# Designing a minibinder against a Devosia flagellar protein

The target is a flagellar basal-body/hook protein C-terminal domain-containing protein from Devosia, and the sequence used may be just one domain of it. Its site is a helical surface that mixes hydrophobic and charged side chains.

Target sequence: MAISSISIAAGGVQRASHQLEVSAGRIARVGAQDVDVSSEMVNVLNARTDFKANAKAIEASRDMSKALLDILA

The starting binder has 82 residues and three helices: SELRRAVGDVVRAYVRFRRDVRAWRAAGPDDSEALERIADAIDDFVDAVKRLNEVIRRSGEPDGRAIRLTRRLAEEAARELD

In silico complex, binder last:
Amino acid sequence: MAISSISIAAGGVQRASHQLEVSAGRIARVGAQDVDVSSEMVNVLNARTDFKANAKAIEASRDMSKALLDILA
Amino acid sequence: SELRRAVGDVVRAYVRFRRDVRAWRAAGPDDSEALERIADAIDDFVDAVKRLNEVIRRSGEPDGRAIRLTRRLAEEAARELD
């Protein structure tokens, strides 16, 4: 199985972004929906942590690839 | 009012977050600048919600009043997106 770190981390960003869209959208519509803001905020904070971790993994993978190309070139 | 401003900030931050996610999806998975814009939008949204919770708790206002105002402002912000 060939798995690139960018591909794995991009999947993590997409999942975290989706969770954020769901929870943030519910908080933003609290007047139109029965929303527990405290529970949704916990979901947002967890998704923010996951987003940042996966985004940093993407950045690190891109930086390593550039460094390797510089060495091999 | 303080409550009105806090609700508006939450809605505006949510709208920006949605726009930045769409931009990242169009730009490609490894676009670091697009990812950074999303991270900033998320941080702003979290801060806005924290301020809203603080405003509600300080005021002693019923959650129902804050909820009705949030809905009104969300509808106004959605029209501005169009």
């Amino acid at each position: 199985m060939a798995i690139s770190s960018i591909s794995i981390a991009a999947g993590g960003v997409q999942r975290a972004s989706h969770q954020l869209e769901v929870s943030a959208g519910r908080i933003a519509r609290v007047g139109a929906q029965d929303v527990d803001v405290s529970s949704e905020m916990v979901n947002v904070l967890n998704a923010r942590t996951d987003f940042k971790a996966n985004a940093k993994a993407i950045e690190a993978s891109r930086d390593m690839s550039k460094a390797l190309l510089d060495i091999l070139a | 009012s303080e409550l009105r401003r806090a609700v508006g900030d939450v809605v505006r931050a949510y709208v920006r977050f949605r726009r930045d996610v769409r931009a990242w999806r169009a730009a490609g998975p490894d676009d670091s600048e697009a990812l950074e814009r999303i991270a900033d939008a998320i941080d702003d949204f979290v801060d806005a919600v924290k301020r809203l919770n603080e405003v509600i708790r300080r005021s002693g206002e019923p959650d129902g009043r804050a909820i009705r105002l949030t809905r009104r402002l969300a509808e106004e912000a959605a029209r501005e997106l169009d």

Every structure and binding outcome here comes from computation, and none from experiment. Each candidate is made from the working design, the best so far, and compared with it. All swaps are in the binder.

## The two ends of the interface

Q: What is the net effect on binding when the starting design takes p.Ile67Gly?

A: A predicted net gain. In helix 3, Ile67 rests against target Val30 and Gly31, whereas glycine only grazes the target from Ile27 to Val30. Shedding bulk may let the helices settle better, and binder Phe45 now reaches target Leu20. This becomes the working design.

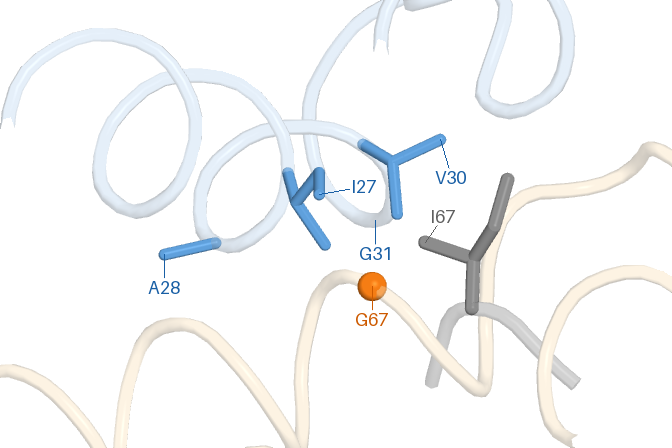
The p.Ile67Gly swap beside target Ile27, Ala28, Val30 and Gly31, with the old side chain gray, the new one orange and target residues blue. Throughout, dashed lines are the polar contacts of just the one model drawn; the text follows the consensus of the predictions, so the two can differ.

Q: Does p.Thr70Leu weaken binding?

A: Yes, sharply, in the prediction. Thr70 of helix 3 touches target Ala28, but with leucine no reliable bound arrangement emerges. The larger side chain may not fit in this setting, and the swap is dropped.

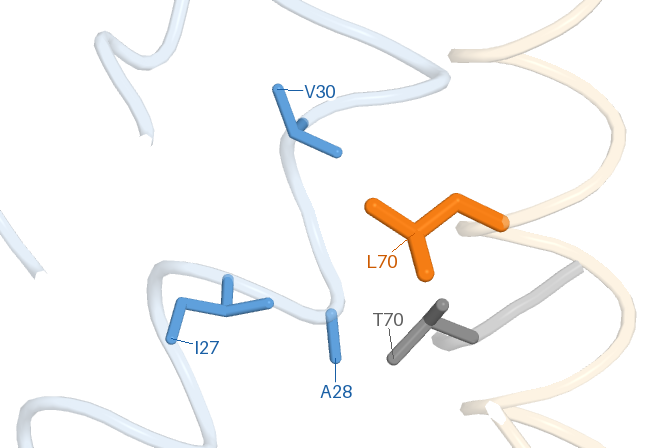
The p.Thr70Leu variant laid onto the earlier design's pose, near target Ile27, Ala28 and Val30.

Q: What's the binding verdict on p.Ser32Trp?

A: Unfavorable: much weaker predicted binding. Ser32, early in helix 2, lightly brushes target Glu59 and Arg62. Tryptophan leaves the binder's placement uncertain, perhaps because its bulky rings suit this charged edge poorly. Serine stays.

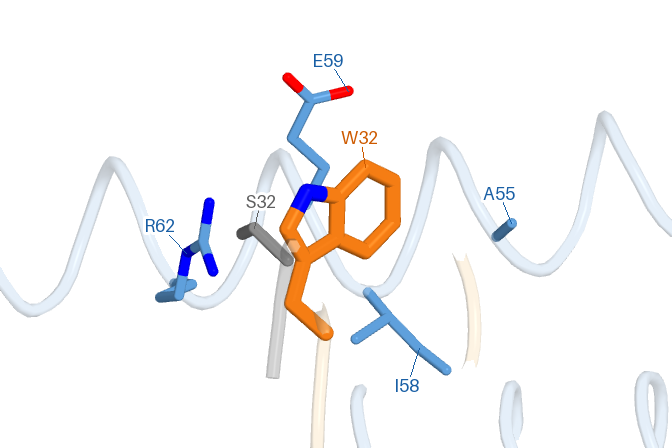
The p.Ser32Trp swap with target Ala55, Ile58, Glu59 and Arg62.

## Across the three helices

Q: What does p.Val21Leu do to binding overall?

A: It has no net predicted effect. Val21 of helix 1 meets target Ser17, and leucine extends to target Glu21 as well. The binder shifts, trading some contacts for others, which may cancel out. Valine stays.

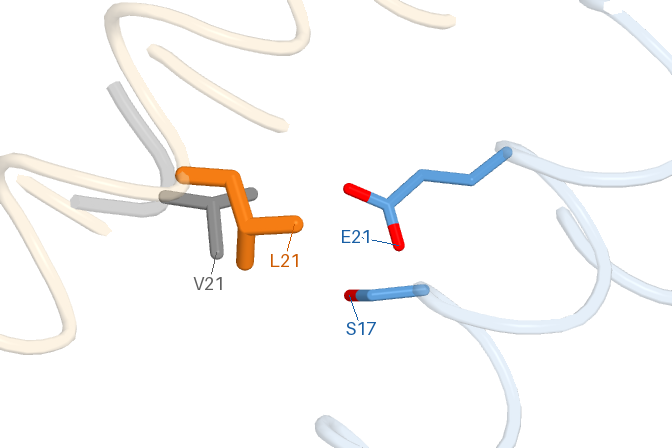
The p.Val21Leu swap with target Ser17 and Glu21.

Q: Does p.Asp43Gly + p.Arg71Lys weaken binding?

A: Yes, the predicted loss is large. Asp43 of helix 2 forms salt bridges with target Arg48 and Lys52, while Arg71 of helix 3 lies against target Ala28 and Arg29. The candidate has no dependable docking position and is dropped. Losing the charge pairing is a plausible cause, but this test cannot separate the swaps.

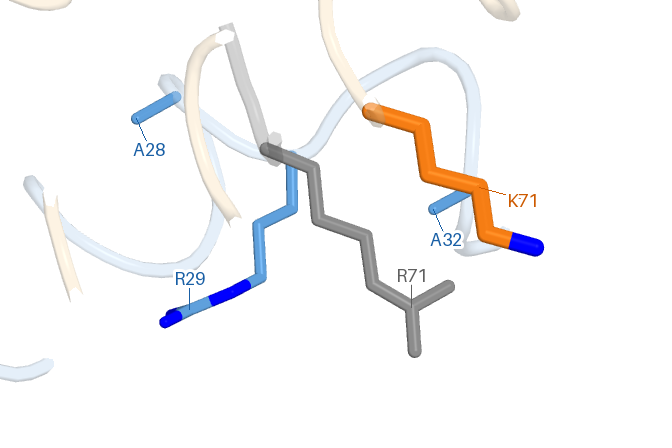
The p.Arg71Lys swap with target Ala28, Arg29 and Ala32.

## The face of helix 2

Q: What's the binding verdict on p.Val49Leu?

A: Favorable: stronger predicted binding. Val49 contacts target Ile27 and Met41, and leucine adds target Val44, apparently filling this hydrophobic patch better. The binder also shifts, and its Lys50 no longer sits close to the like-charged target Arg48. Leu49 joins the working design.

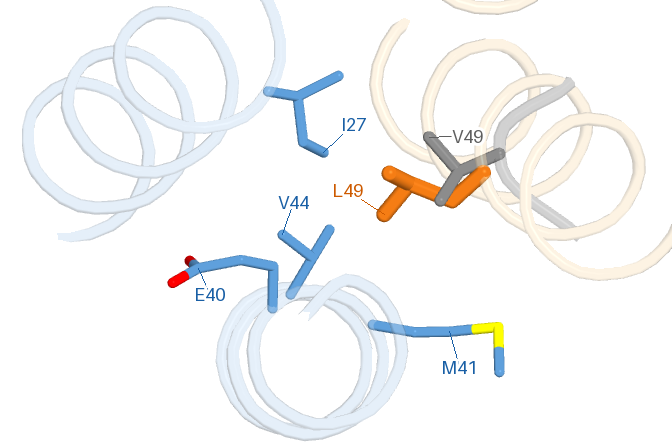
The p.Val49Leu swap with target Ile27, Glu40, Met41 and Val44.

Q: What is the net effect of p.Leu52Trp?

A: A net gain in modelled binding. Both side chains touch target Ile27 and Val37, though the broad ring may cover them more fully. The binder moves too, letting its Arg25 hydrogen-bond to target Gln14, so the benefit need not be local. Trp52 is carried forward.

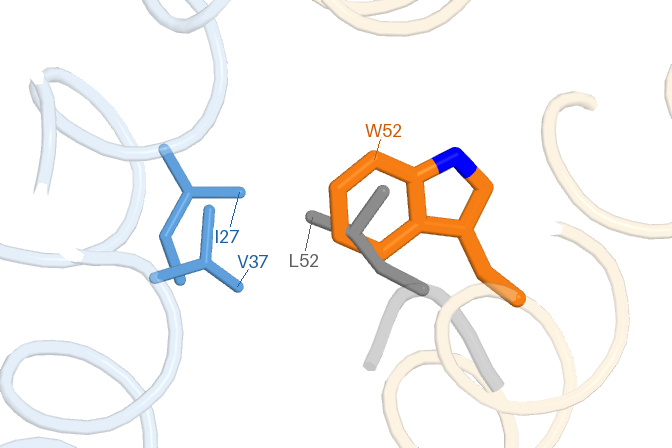
The p.Leu52Trp swap with target Ile27 and Val37.

Q: Does p.Asp43Leu weaken binding?

A: Yes, it is predicted to weaken it greatly. Leucine cannot replace the aspartate's salt bridges to target Arg48 and Lys52, and no trustworthy complex emerges. With this position changed alone, the case for a negative charge here grows. Aspartate stays.

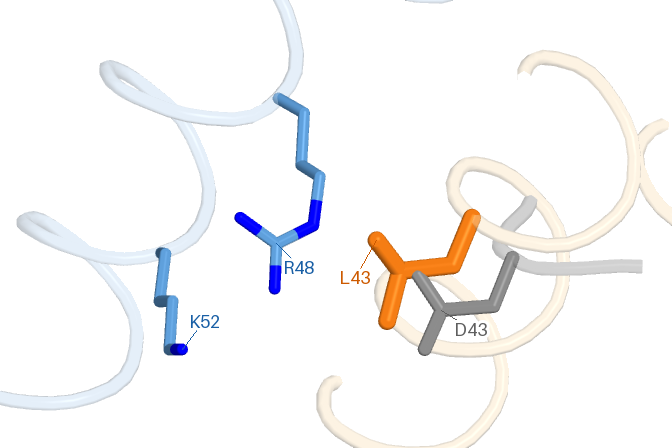
The p.Asp43Leu swap with target Arg48 and Lys52.

## The face of helix 1

Q: What's the binding verdict on p.Arg25Ile?

A: Unfavorable: far weaker computed binding. Arg25 hydrogen-bonds to target Gln14, whereas isoleucine keeps no consistent contact with the target. A long polar side chain may suit this spot better, though a lost hydrogen bond seems little to explain such a fall. Arginine stays.

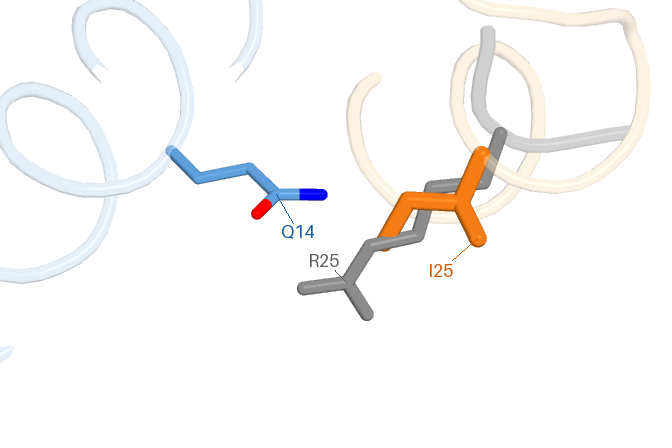
The p.Arg25Ile swap with target Gln14.

Q: What is the net effect of p.Tyr14Phe?

A: None to speak of in the prediction. Both rings lie against target Leu20, Glu21 and Ala24, so the hydroxyl looks dispensable. The bond from binder Arg25 to target Gln14 disappears here too, suggesting that its loss does not by itself explain the previous result. Tyrosine stays.

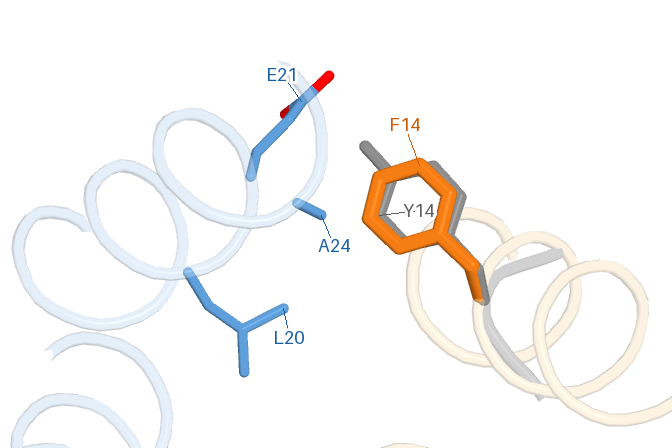
The p.Tyr14Phe swap with target Leu20, Glu21 and Ala24.

## Helices 2 and 3 along the hydrophobic surface

Q: Does p.Leu49Phe weaken binding?

A: Yes, by a wide predicted margin. In this design, Leu49 touches target Ile27 and Val44. Phenylalanine keeps Ile27 and reaches Val37 and Met41, but gives up Val44, and contacts farther along the interface slip. The patch seems to fit leucine better than either the smaller valine or a rigid ring, and Leu49 stays.

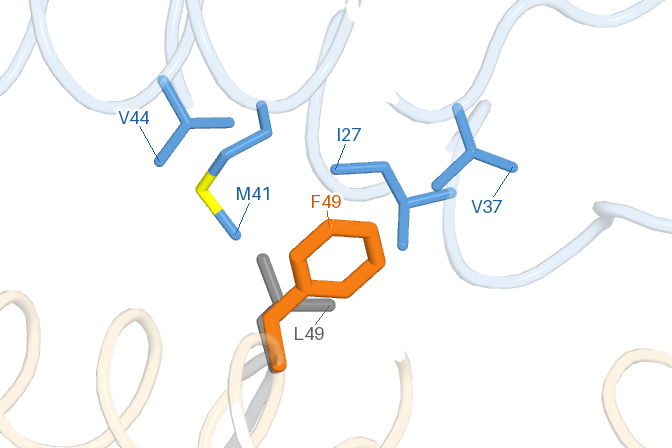
The p.Leu49Phe swap with target Ile27, Val37, Met41 and Val44.

Q: What's the binding verdict on p.Asn53Met + p.Thr70Leu?

A: Favorable: binding is predicted to strengthen. Asn53 of helix 2 touches target Met41, and methionine adds target Val37. Thr70 only skims target Ala28, while leucine nestles against both Ala28 and Ile27. Extra hydrophobic coverage probably helps, but neither swap can take the credit alone.

Leu70 fared badly earlier, so its effect evidently depends on its surroundings, which now include Leu49, Trp52 and Met53 in the binder. Both swaps enter the working design.

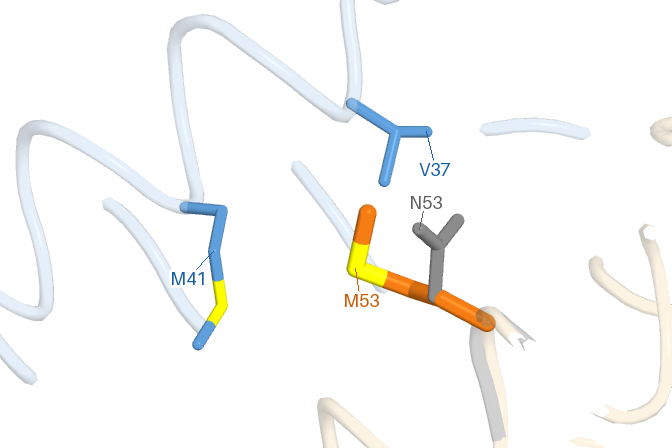
The p.Asn53Met swap with target Val37 and Met41.

Q: What is the net effect of p.Ile42Tyr + p.Gly64Thr?

A: A large net loss in predicted binding. Ile42 of helix 2 sits against target Leu20, Arg48 and Phe51. Tyrosine keeps these, adds target Ala47 and hydrogen-bonds to the target backbone at Val44 and Arg48. In helix 3, Thr64 meets target Gly31 more firmly than glycine does. These added contacts do not explain the loss, and either swap could be responsible. Both are dropped.

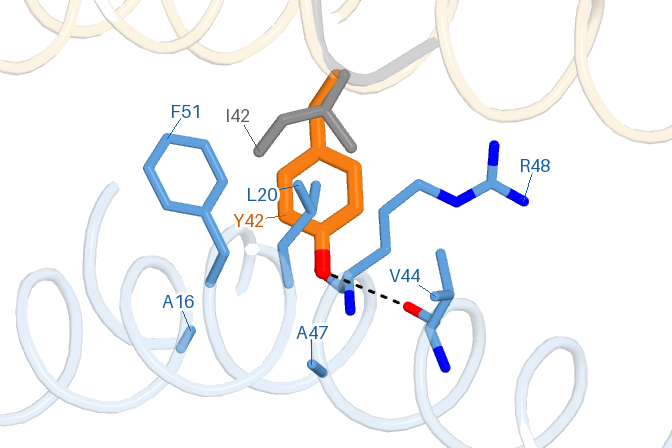
The p.Ile42Tyr swap with target Ala16, Leu20, Val44, Ala47, Arg48 and Phe51.

## Around target Leu20 and Arg48

Q: Does p.Phe17Val weaken binding?

A: Yes, the model says it does. Phe17 of helix 1 covers target Ser17 and Leu20, but valine scarcely reaches Leu20. Binder Arg18 also loses its salt bridge to target Glu21. Valine is probably too short, and the ring stays.

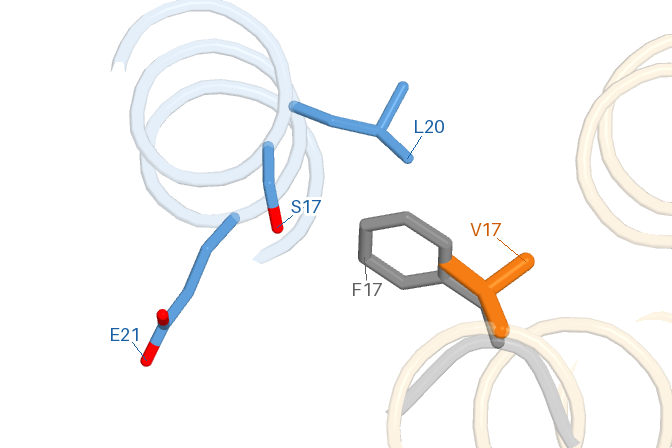
The p.Phe17Val swap with target Ser17, Leu20 and Glu21.

Q: What's the binding verdict on p.Asp43Met?

A: Unfavorable: much weaker expected binding. The salt bridges to target Arg48 and Lys52 vanish, and methionine finds no lasting partner on the target. Its flexibility seems no substitute for charge, so aspartate remains.

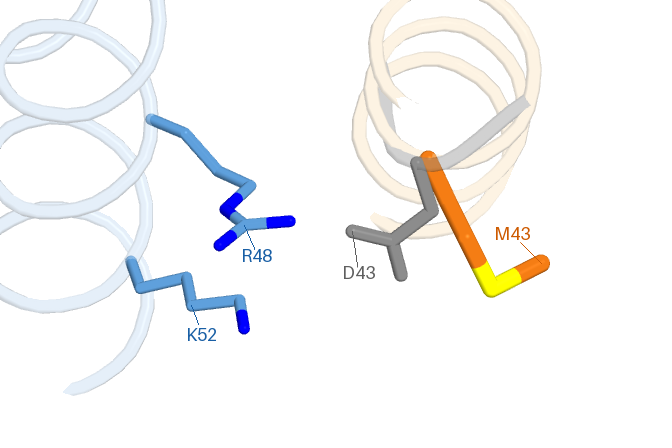
The p.Asp43Met swap with target Arg48 and Lys52.

Q: What is the net effect of p.Phe17Tyr?

A: No net predicted effect. Like phenylalanine, tyrosine covers target Leu20, and it adds hydrogen bonds to target Ser17 and Glu21. Those may merely repay the cost of taking polar groups out of water. Either ring appears to serve, and Phe17 stays.

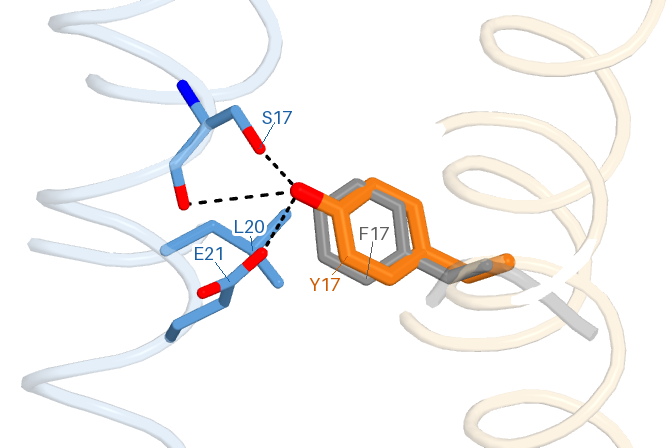
The p.Phe17Tyr swap with target Ser17, Leu20 and Glu21.

Q: Does p.Phe45Val + p.Gly67Gln weaken binding?

A: Yes, according to the prediction. Phe45 of helix 2 spans target Leu20, Ala24 and Val44, while valine makes only faint contact with Leu20 and Ala24. Gly67 grazes target Ala28, Val30 and Gly31, and glutamine grazes just Gly31. Lost ring coverage, renewed bulk at position 67 or both could be the cause. Neither swap is kept.

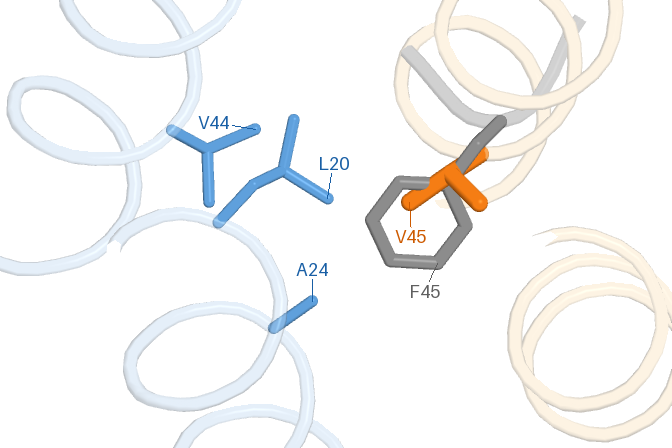
The p.Phe45Val swap with target Leu20, Ala24 and Val44.

## What this target wants

The best design carries p.Val49Leu + p.Leu52Trp + p.Asn53Met + p.Ile67Gly + p.Thr70Leu. Its modelled interface is confident, and its predicted binding is far better than the starting design's.

Final sequence: SELRRAVGDVVRAYVRFRRDVRAWRAAGPDDSEALERIADAIDDFVDALKRWMEVIRRSGEPDGRAGRLLRRLAEEAARELD

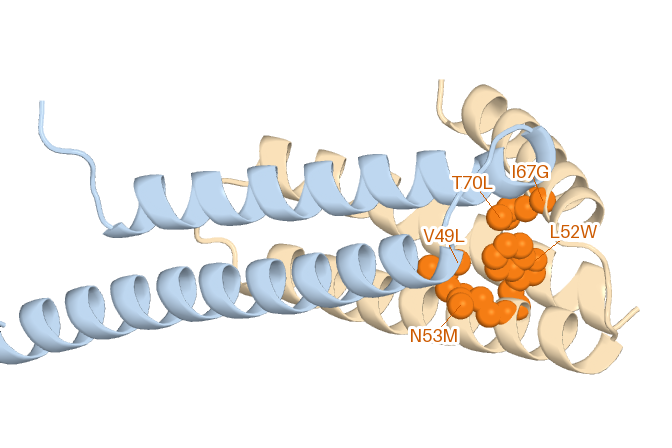
The whole final complex, with the target pale blue, the binder pale orange and side chains that differ from the start as orange spheres.

The predictions favor well-fitted hydrophobic coverage of target Ile27, Val37, Met41 and Val44. Binder Leu49 and Trp52 supply it, joined by Met53 and Leu70, which help when introduced together. Nearby, position 67 does best as glycine.

Around target Leu20, the predictions favor an aromatic ring at binder position 17 and accept either tyrosine or phenylalanine at 14. Binder Ile42 and Phe45 also line this region, though their replacements are tested only in pairs of swaps. Binder Trp24 and Leu35 extend the interface over target Val13 but go untested.

Among polar positions, the predictions favor keeping the negative charge of binder Asp43 opposite target Arg48 and Lys52, along with binder Arg25 and a small Ser32. They argue against uncharged replacements at 43, tryptophan at 32, phenylalanine at 49, isoleucine at 25 and valine at 17. Extra contacts or hydrogen bonds alone do not guarantee better predicted binding.